# Editing an antibody against an archaeal ferredoxin

The target was a ferredoxin from Candidatus Woesearchaeota archaeon.

Target sequence: MPKYKVILDRDRCIGSGSCTVVAPRFWDLQEDGKVTLLDSLFNKETNKWEIIVEAEEDVIENKEAENACPVTAIKIEKIED

Starting antibody Fv, numbered sequentially along its heavy (H:) and light (L:) chains: VH: EVQLVESGGGLVQPGGSLRLSCAASGFTLSYALVHWVRQAPGKGLEWVASIIPLLGSTSYADSVKGRFTISADTSKNTAYLQMNSLRAEDTAVYYCARSRQGALDYWGQGTLVTVSS VL: DIQMTQSPSSLSASVGDRVTITCRASQSISYGFAWYQQKPGKAPKLLIYSVSNLQSGVPSRFSGSRSGTDFTLTISSLQPEDFATYYCQQAYGYTLTFGQGTKVEIK

In silico complex, binder last:
């Protein structure tokens, strides 16, 4: 089963709220008007927040969140192997 | 069944070092967000550190930055907390816990660390 | 950053009473909020995640709610086994913050 990395570029986030409606299990709106990615940790090399998702349902929900984001602040990438 | 088992606690003098282990079973540690949370005697819960092993990303509470290091050995499905420059205020039961949806759904039973002369 | 002010710090109640515990967060979030029960000598146990969702195996007398930055844990009919300390927890960005706890004593 392929694994996926879900990536948030918080600097690009404009707080549209689309992802919290589409995938509330993963995305939460903060008081500063930007979203956070639940259970994520910061990658200091890329300045982005990341989690790993495994279940097909979780992958689908985050692809929908990626598609709903107007400024490409959300990415989902397949982890090879 | 998901289990987390801490070990490595004990008595250590101020300035000393100790390494805690958190052996996981029932899930693949490498893909999970795992935390260390501590509780001083008679006190509340304090988050200490977090890791997602496959990504190598970590996070630390300000109270332990520069002194504690969280790591993992994915081949043993085990996380570690290396504690250096220990202080009396580090005395606590140390729990490891798994995170899901922003909450800690499984906890170990804890290991006691006592820092005393 | 995020501060969790939990009230009351302790309470005494009778079996069958409705018990309410409140946590006030210093900042607002939607879903990264949880409640835990801890009995003496034991690890905490997750009761409520994502503000209002019951963890598997938790009795339905427990419920969670939110109004603005005020989060509430309710025990609709207190049972003898509910004697414990309760903690709230907020996940904000890359940190976890716990309330200071509420000790519930059965009269």
């Amino acid at each position: 089963m392929p694994k996926y990395k879900v990536i948030l570029d918080r600097d690009r986030c404009i707080g549209s709220g689309s992802c919290t409606v589409v995938a509330p299990r993963f995305w939460d709106l903060q008081e500063d008007g930007k979203v956070t990615l639940l259970d994520s940790l910061f990658n200091k090399e890329t300045n982005k927040w990341e989690i790993i998702v495994e279940a097909e349902e979780d992958v689908i929900e985050n692809k929908e969140a990626e598609n709903a984001c107007p400024v490409t602040a959300i990415k989902i990438e397949k982890i090879e192997d | 069944e998901v289990q987390l088992v801490e070990s490595g606690g004990g008595l250590v003098q101020p300035g000393g070092s100790l390494r805690l282990s958190c052996a996981a079973s029932g899930f693949t540690l490498s893909y999970a967000l795992v935390h260390w949370v501590r509780q001083a005697p008679g006190k509340g819960l304090e988050w200490v550190a977090s890791i997602i092993p496959l990504l190598g990303s970590t996070s630390y509470a300000d109270s332990v930055k520069g002194r504690f290091t969280i790591s993992a050995d994915t081949s043993k499905n085990t996380a570690y907390l290396q504690m250096n420059s220990l202080r009396a205020e580090d005395t606590a039961v140390y729990y490891c816990a798994r995170s899901r949806q922003g909450a800690l759904d499984y906890w170990g039973q804890g290991t006691l660390v006592t820092v005393s002369s | 950053d995020i501060q969790m002010t939990q009230s009351p710090s302790s309470l005494s109640a009778s079996v069958g009473d409705r018990v309410t515990i409140t946590c006030r967060a210093s900042q607002s979030i939607s879903y990264g909020f949880a409640w835990y029960q801890q009995k003496p000598g034991k690890a905490p146990k997750l009761l409520i995640y994502s503000v209002s969702n019951l963890q598997s195996g938790v009795p339905s007398r427990f419920s969670g709610s939110r109004s603005g930055t005020d989060f509430t844990l309710t025990i609709s009919s207190l049972q003898p086994e509910d004697f414990a300390t309760y903690y709230c927890q907020q996940a904000y960005g890359y940190t976890l913050t716990f309330g200071q706890g509420t000790k519930v004593e059965i009269k």

All structures and binding outcomes here were computed predictions, not measurements.

## The CDR-H1, H2 and L1 contacts

The first step was H:p.Tyr31Arg/L:p.Ser28His/L:p.Gly93Met. H:Tyr31 packed against the target's Lys3, Ile52 and Glu54 (target residues carry no prefix). L:Ser28 made a backbone hydrogen bond to Glu31, and L:Gly93 grazed Trp49 and nearby residues. When these edits entered the parent, the best design so far, predicted binding fell sharply. No reliable pose emerged, though arginine may have been repelled by Lys3.

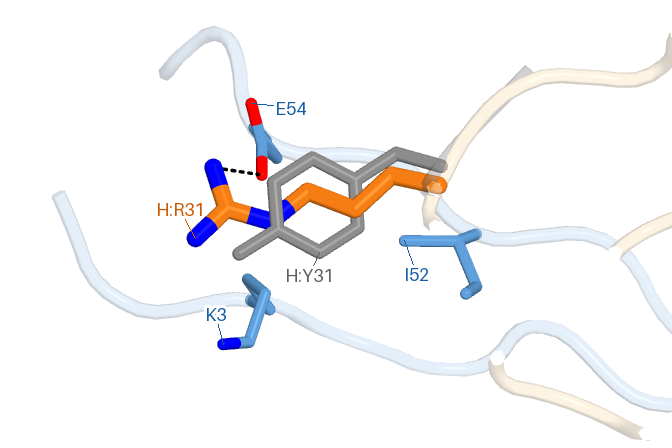
H:p.Tyr31Arg beside Lys3, Ile52 and Glu54, with the old side chain gray, the new one orange and target residues blue. The close-ups each come from a single predicted structure, whose polar contacts are dashed; the text goes by what most predictions agree on, which may be fewer bonds.

Next came H:p.Val34Ile/H:p.Leu55Asp. H:Val34 had no steady contact, while H:Leu55 lay against Glu50, Ile51 and Ile52. The predicted consequence was a large loss, with no dependable pose. Aspartate plausibly suited neither the greasy isoleucines nor the acidic Glu50.

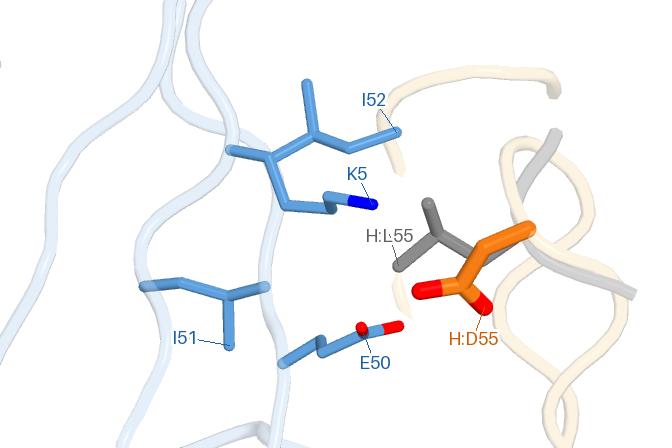
H:p.Leu55Asp on the parent's pose, near Glu50, Ile51 and Ile52.

L:p.Ser28Tyr/L:p.Gly93Gln revisited the Glu31 bond and the glycine near Trp49. This binder was predicted to match the parent, which stayed. The Glu31 bond and L:Tyr31's packing on Asp28 disappeared, perhaps offset by L:Gln93 settling against Trp49.

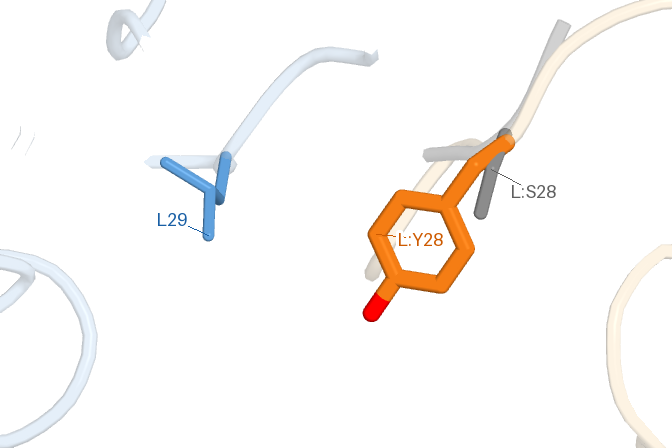
L:p.Ser28Tyr beside Leu29.

## Around Trp49, Asp39 and Leu41

L:p.Ser28Leu/L:p.Ile29Met/L:p.Tyr94Phe changed that serine again, an isoleucine brushing Asp28 through Gln30, and a tyrosine resting on Trp49. With these edits, modelled binding dropped steeply. The pose was unresolved, so no single cause stood out.

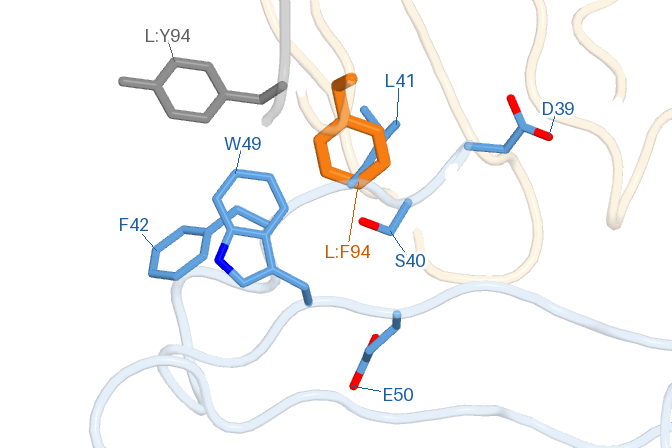
L:p.Tyr94Phe on the parent's pose, near Leu41, Phe42 and Trp49.

H:p.Gly102Lys/L:p.Ile29Asn paired the same isoleucine with a glycine whose backbone hydrogen-bonded to Asp39. For complex formation, the prediction was a heavy loss and no trustworthy pose. Lysine might complement aspartate, but there may have been no room for it.

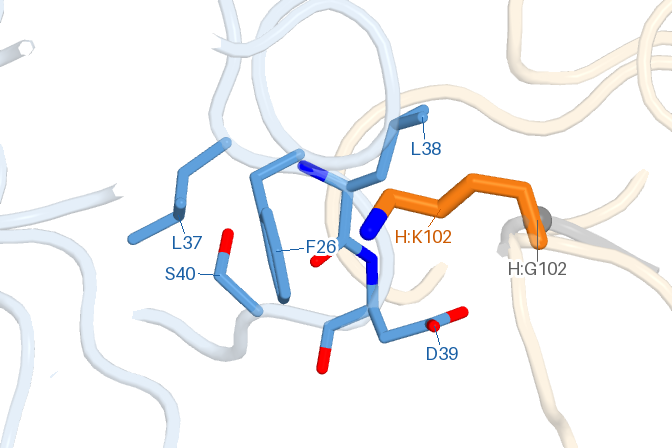
H:p.Gly102Lys on the parent's pose, near Leu38 and Asp39.

H:p.Leu55Ile/H:p.Ser57Tyr altered the leucine on the Glu50 to Ile52 strand and a serine touching Leu41. The variant was predicted to underperform the parent badly and had no clear pose. Isoleucine's branching near the backbone or tyrosine's bulk could have spoiled the fit.

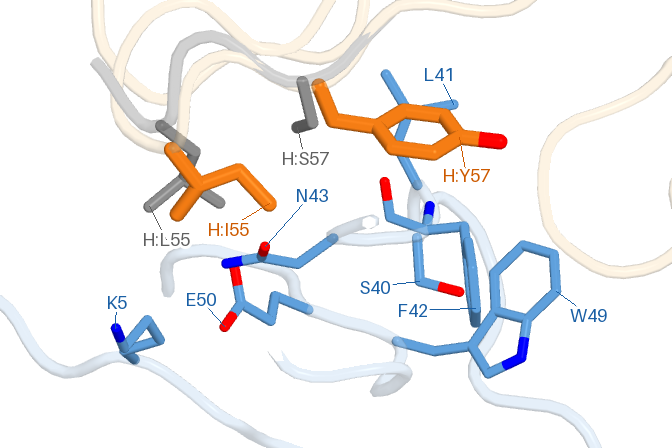
H:p.Leu55Ile/H:p.Ser57Tyr on the parent's pose, near Leu41 and Glu50.

In H:p.Thr58Tyr/L:p.Tyr31Val, the threonine only skimmed Leu41, while the tyrosine packed on Pro24 and Asp28 and bonded to Asp28 through its backbone. Predicted binding improved, and this became the parent. L:Val31 gave up Pro24 but kept its hold on Asp28, H:Tyr58 brushed Leu41 and Lys44, and H:Leu54 reached Ile79. A slight reseating may have helped, though neither edit was isolated.

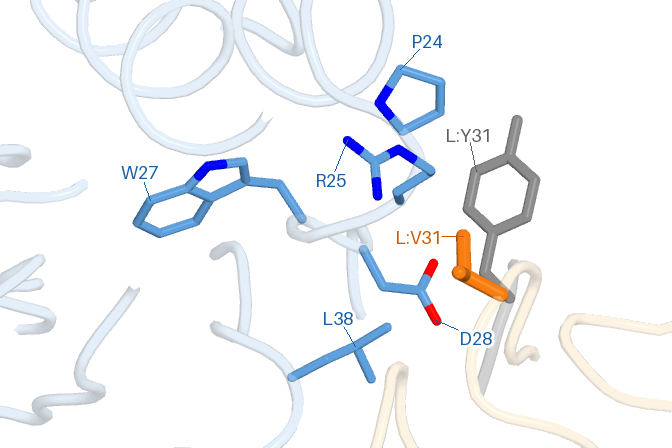
L:p.Tyr31Val near Pro24 and Asp28.

H:p.Ser50Tyr/L:p.Tyr94Leu replaced residues touching Leu41 and Trp49, respectively. The computed result was a major loss, without a credible pose. The new ring may have crowded Leu41, or position 94 may have needed a polar group.

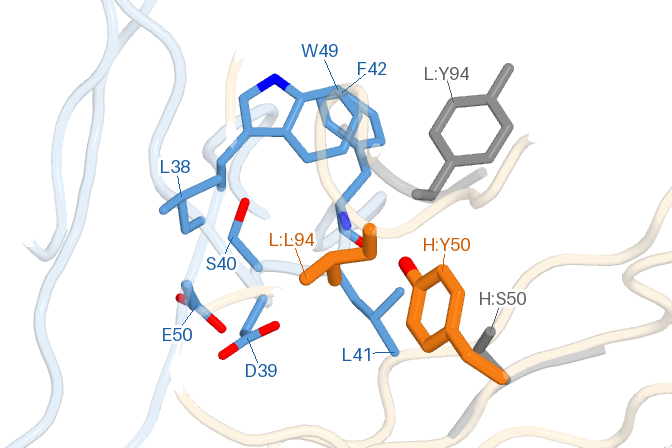
L:p.Tyr94Leu/H:p.Ser50Tyr on the parent's pose, near Leu41 and Trp49.

## The Ile52 patch and its neighbors

H:p.Tyr31Leu/H:p.Leu54Phe/L:p.Tyr94Gln involved the tyrosine on Lys3, Ile52 and Glu54, the leucine on Ile52 and Ile79, and the tyrosine on Trp49. This binder was predicted to outbind the parent and replaced it. H:Leu31 kept the old partners, H:Phe54 added Lys3, and L:Gln94 packed on Leu41, Phe42 and Trp49 while hydrogen-bonding to Phe42's backbone. H:Ile52 gained Ser40 and H:Ser50 lost Leu41. The broader ring and the new bond were both plausible contributors.

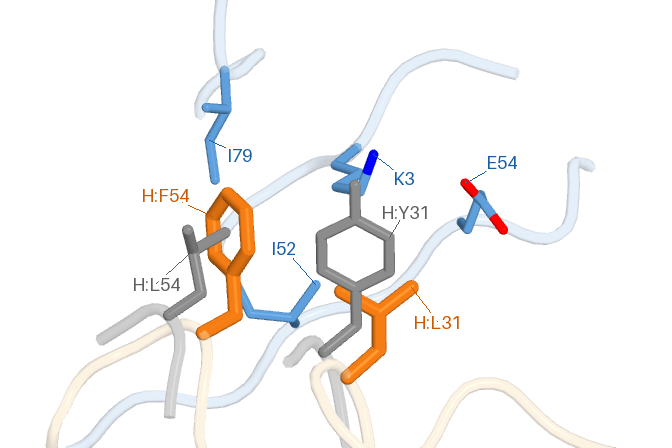
H:p.Tyr31Leu/H:p.Leu54Phe near Lys3, Ile52, Glu54 and Ile79.

H:p.Ile52Lys/L:p.Val31Leu changed the isoleucine against Ser40 and Leu41 and the valine on Asp28. Once they were introduced, expected binding plunged and the pose became uncertain. Burying a charge against Leu41 was a likely cost.

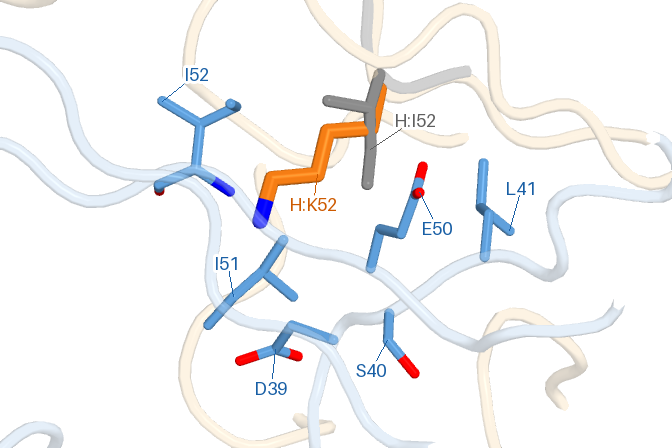
H:p.Ile52Lys on the parent's pose, near Ser40 and Leu41.

H:p.Phe54Trp/H:p.Gly102Lys enlarged the ring on Lys3, Ile52 and Ile79 and the glycine bonded to Asp39. The predicted effect was a severe loss, with no settled pose. H:Lys102 had now appeared in two such variants, making it the stronger suspect.

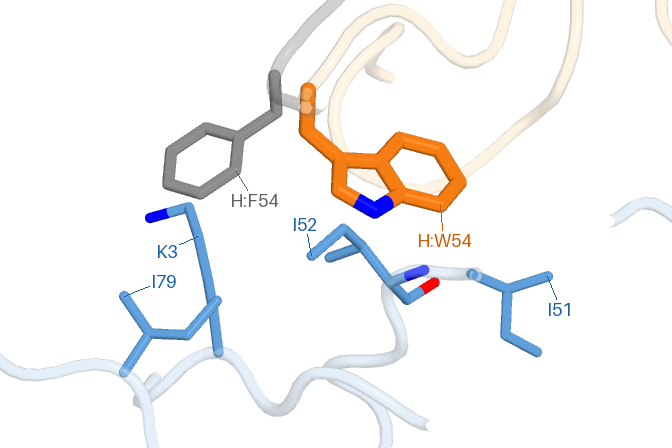
H:p.Phe54Trp on the parent's pose, near Lys3, Ile52 and Ile79.

H:p.Ile51Val/L:p.Gly93Asp swapped residues that only grazed Leu41 and Trp49, respectively. The variant was modelled as level with the parent and was not kept. L:Gln94 lost its packing on Phe42, but both new side chains stayed peripheral, which probably explained the tolerance.

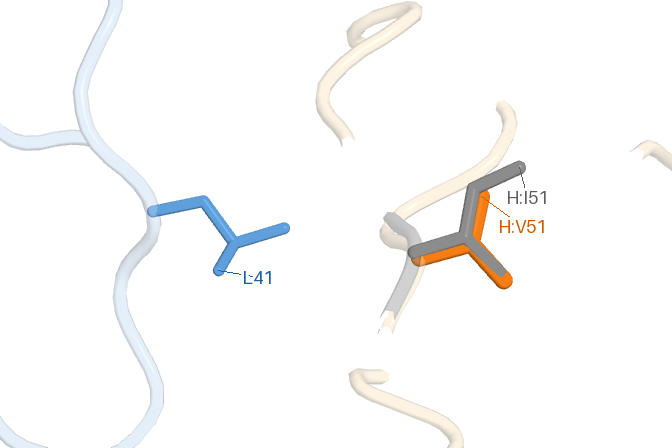
H:p.Ile51Val beside Leu41.

H:p.Leu31Tyr/L:p.Gln94Met restored the original tyrosine where leucine met Lys3, Ile52 and Glu54, and removed the glutamine bonded to Phe42. With this pair, predicted binding declined drastically, leaving no convincing pose. Methionine's side chain could not have made that hydrogen bond.

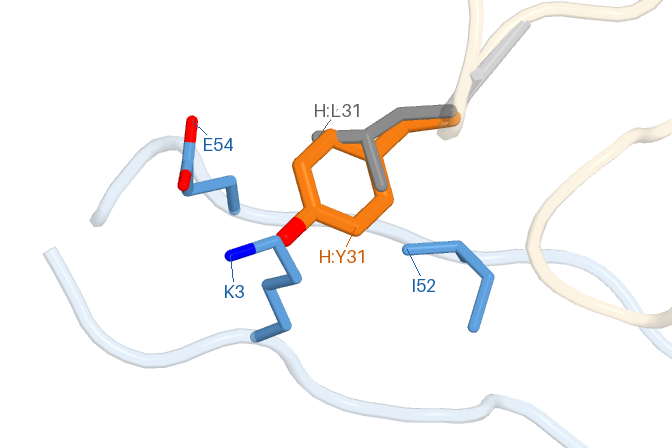
H:p.Leu31Tyr on the parent's pose, near Lys3, Ile52 and Glu54.

## CDR-H3 and the surrounding loops

H:p.Leu31Tyr/H:p.Gln101Leu repeated that reversion and changed a glutamine that packed on Arg25 and bonded to Asp39 through its backbone. The computed consequence was a gain, and both edits were carried forward. H:Leu101 kept those contacts and added Phe26, a natural partner for a hydrophobic side chain. H:Arg100 formed a salt bridge with Asp58, though close to the like-charged Arg25. Some packing was lost, including H:Tyr31's on Glu54. The tolerated reversion pointed to L:Met94 as the previous step's problem.

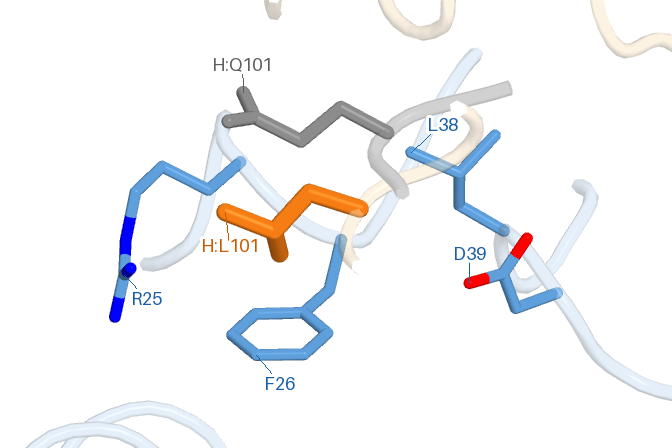
H:p.Gln101Leu near Arg25, Phe26 and Asp39.

H:p.Leu55Pro/H:p.Ser99Phe/L:p.Val31Pro replaced the leucine on Lys5 and Glu50 through Ile52, a serine hydrogen-bonded to Asp39, and the valine bonded to Asp28. This binder was predicted to trail the parent by far and lacked a reliable pose. The prolines may have distorted their loops, and phenylalanine had no hydroxyl to offer Asp39.

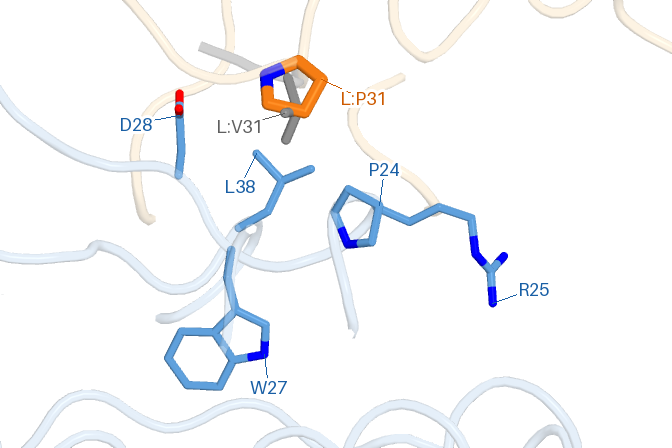
L:p.Val31Pro on the parent's pose, near Pro24 and Asp28.

H:p.Phe54Val/H:p.Leu55Phe shrank the residue on Ile52 and Ile79 and enlarged its neighbor on the Glu50 strand. When they were introduced, modelled binding held steady, and the parent remained. H:Val54 lost Ile79, while H:Phe55 kept leucine's partners and added a backbone bond to Asn43. The changes may have cancelled out.

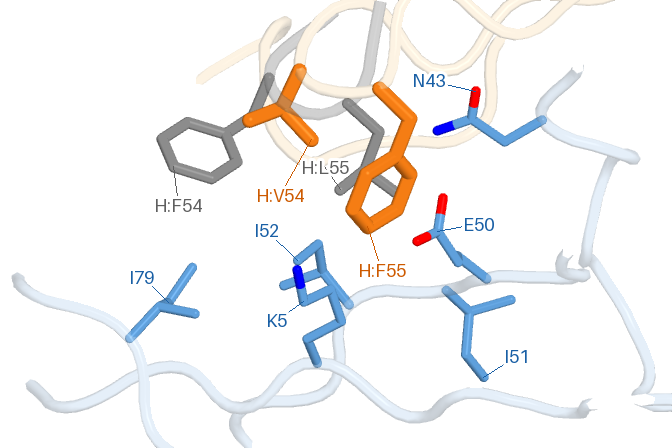
H:p.Leu55Phe/H:p.Phe54Val near Asn43, Ile52 and Ile79.

H:p.Ser99Lys/H:p.Gly102Ala/L:p.Tyr92Leu changed two residues bonded to Asp39 and a tyrosine packed on Gln30. The prediction for the complex was a large loss. H:Lys99 formed a salt bridge with Asp39 and H:Ala102 kept the backbone bond, but H:Leu101 left Phe26 and L:Leu92 hardly reached Gln30. The lost packing may have outweighed the charge pair.

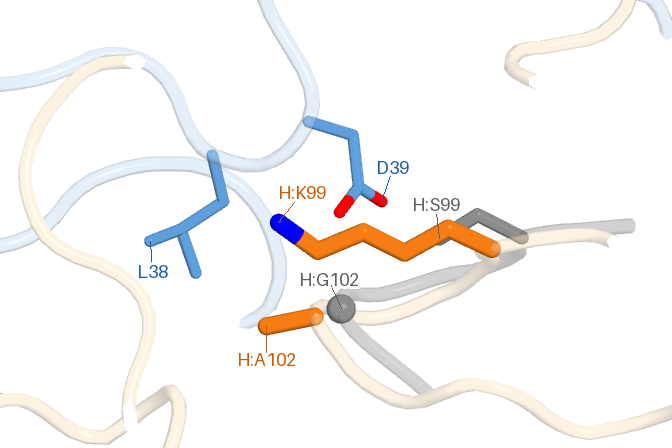
H:p.Gly102Ala/H:p.Ser99Lys near Leu38 and Asp39.

L:p.Gly32Asp/L:p.Tyr92Asp replaced a glycine skimming Leu38 and the tyrosine on Gln30. The variant was predicted to bind far more weakly than the parent. L:Asp32 pressed on Leu38, L:Asp92 made no steady contact, and L:Gln94 lost its bond to Phe42. Despite some new packing elsewhere, extra negative charge probably suited this acidic surface poorly.

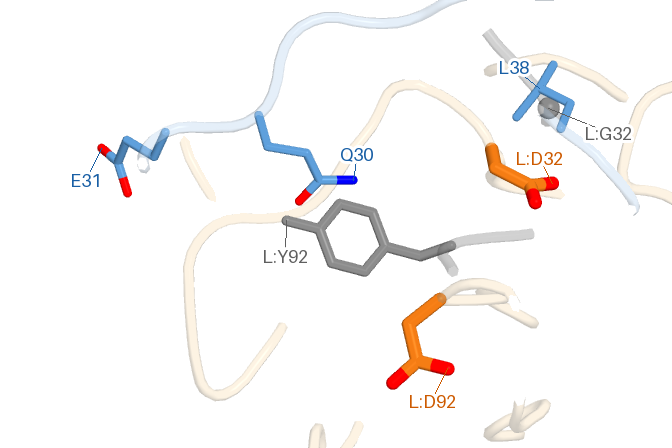
L:p.Gly32Asp/L:p.Tyr92Asp near Gln30, Glu31 and Leu38.

## The whole interface

The best design carried H:p.Leu54Phe/H:p.Thr58Tyr/H:p.Gln101Leu/L:p.Tyr31Val/L:p.Tyr94Gln. It was predicted to bind far better than the start, with a confidently modelled interface.

Final sequence: VH: EVQLVESGGGLVQPGGSLRLSCAASGFTLSYALVHWVRQAPGKGLEWVASIIPFLGSYSYADSVKGRFTISADTSKNTAYLQMNSLRAEDTAVYYCARSRLGALDYWGQGTLVTVSS VL: DIQMTQSPSSLSASVGDRVTITCRASQSISVGFAWYQQKPGKAPKLLIYSVSNLQSGVPSRFSGSRSGTDFTLTISSLQPEDFATYYCQQAYGQTLTFGQGTKVEIK

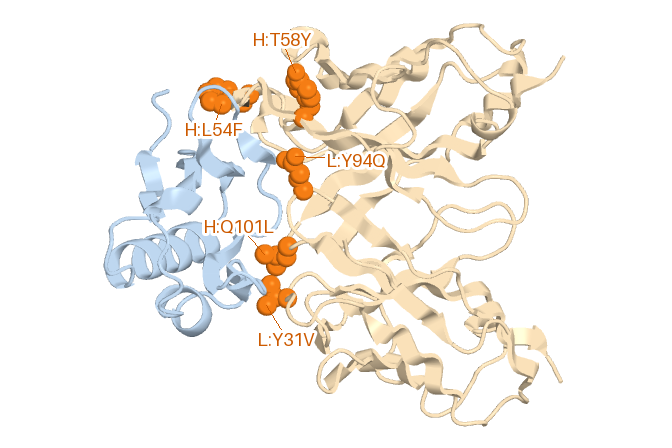
The final complex, with the target pale blue, the binder pale orange and side chains that differ from the start as orange spheres.

The predictions favored hydrophobic cover for the target's Ile52 patch: tyrosine or leucine at H:31, phenylalanine at H:54 and leucine at H:55, with valine and phenylalanine an even alternative for the latter pair. H:Leu33 and H:Ile52 covered Leu41, and H:Leu101 reached Phe26. Asp39 was best met by small residues, H:Ser99 and H:Gly102, while H:Arg100 paired with Asp58. In the light chain, they favored a compact valine at L:31 beside Asp28, tyrosine at L:92 on Gln30, and glutamine at L:94 to bond with Phe42's backbone beside Trp49.

Since edits came in groups, the warnings were inferences. The predictions disfavored charges against the hydrophobic patches, bulk around Asp39 and Leu41, prolines in the contact loops, aspartates at L:32 and L:92 together, and purely nonpolar side chains at L:94.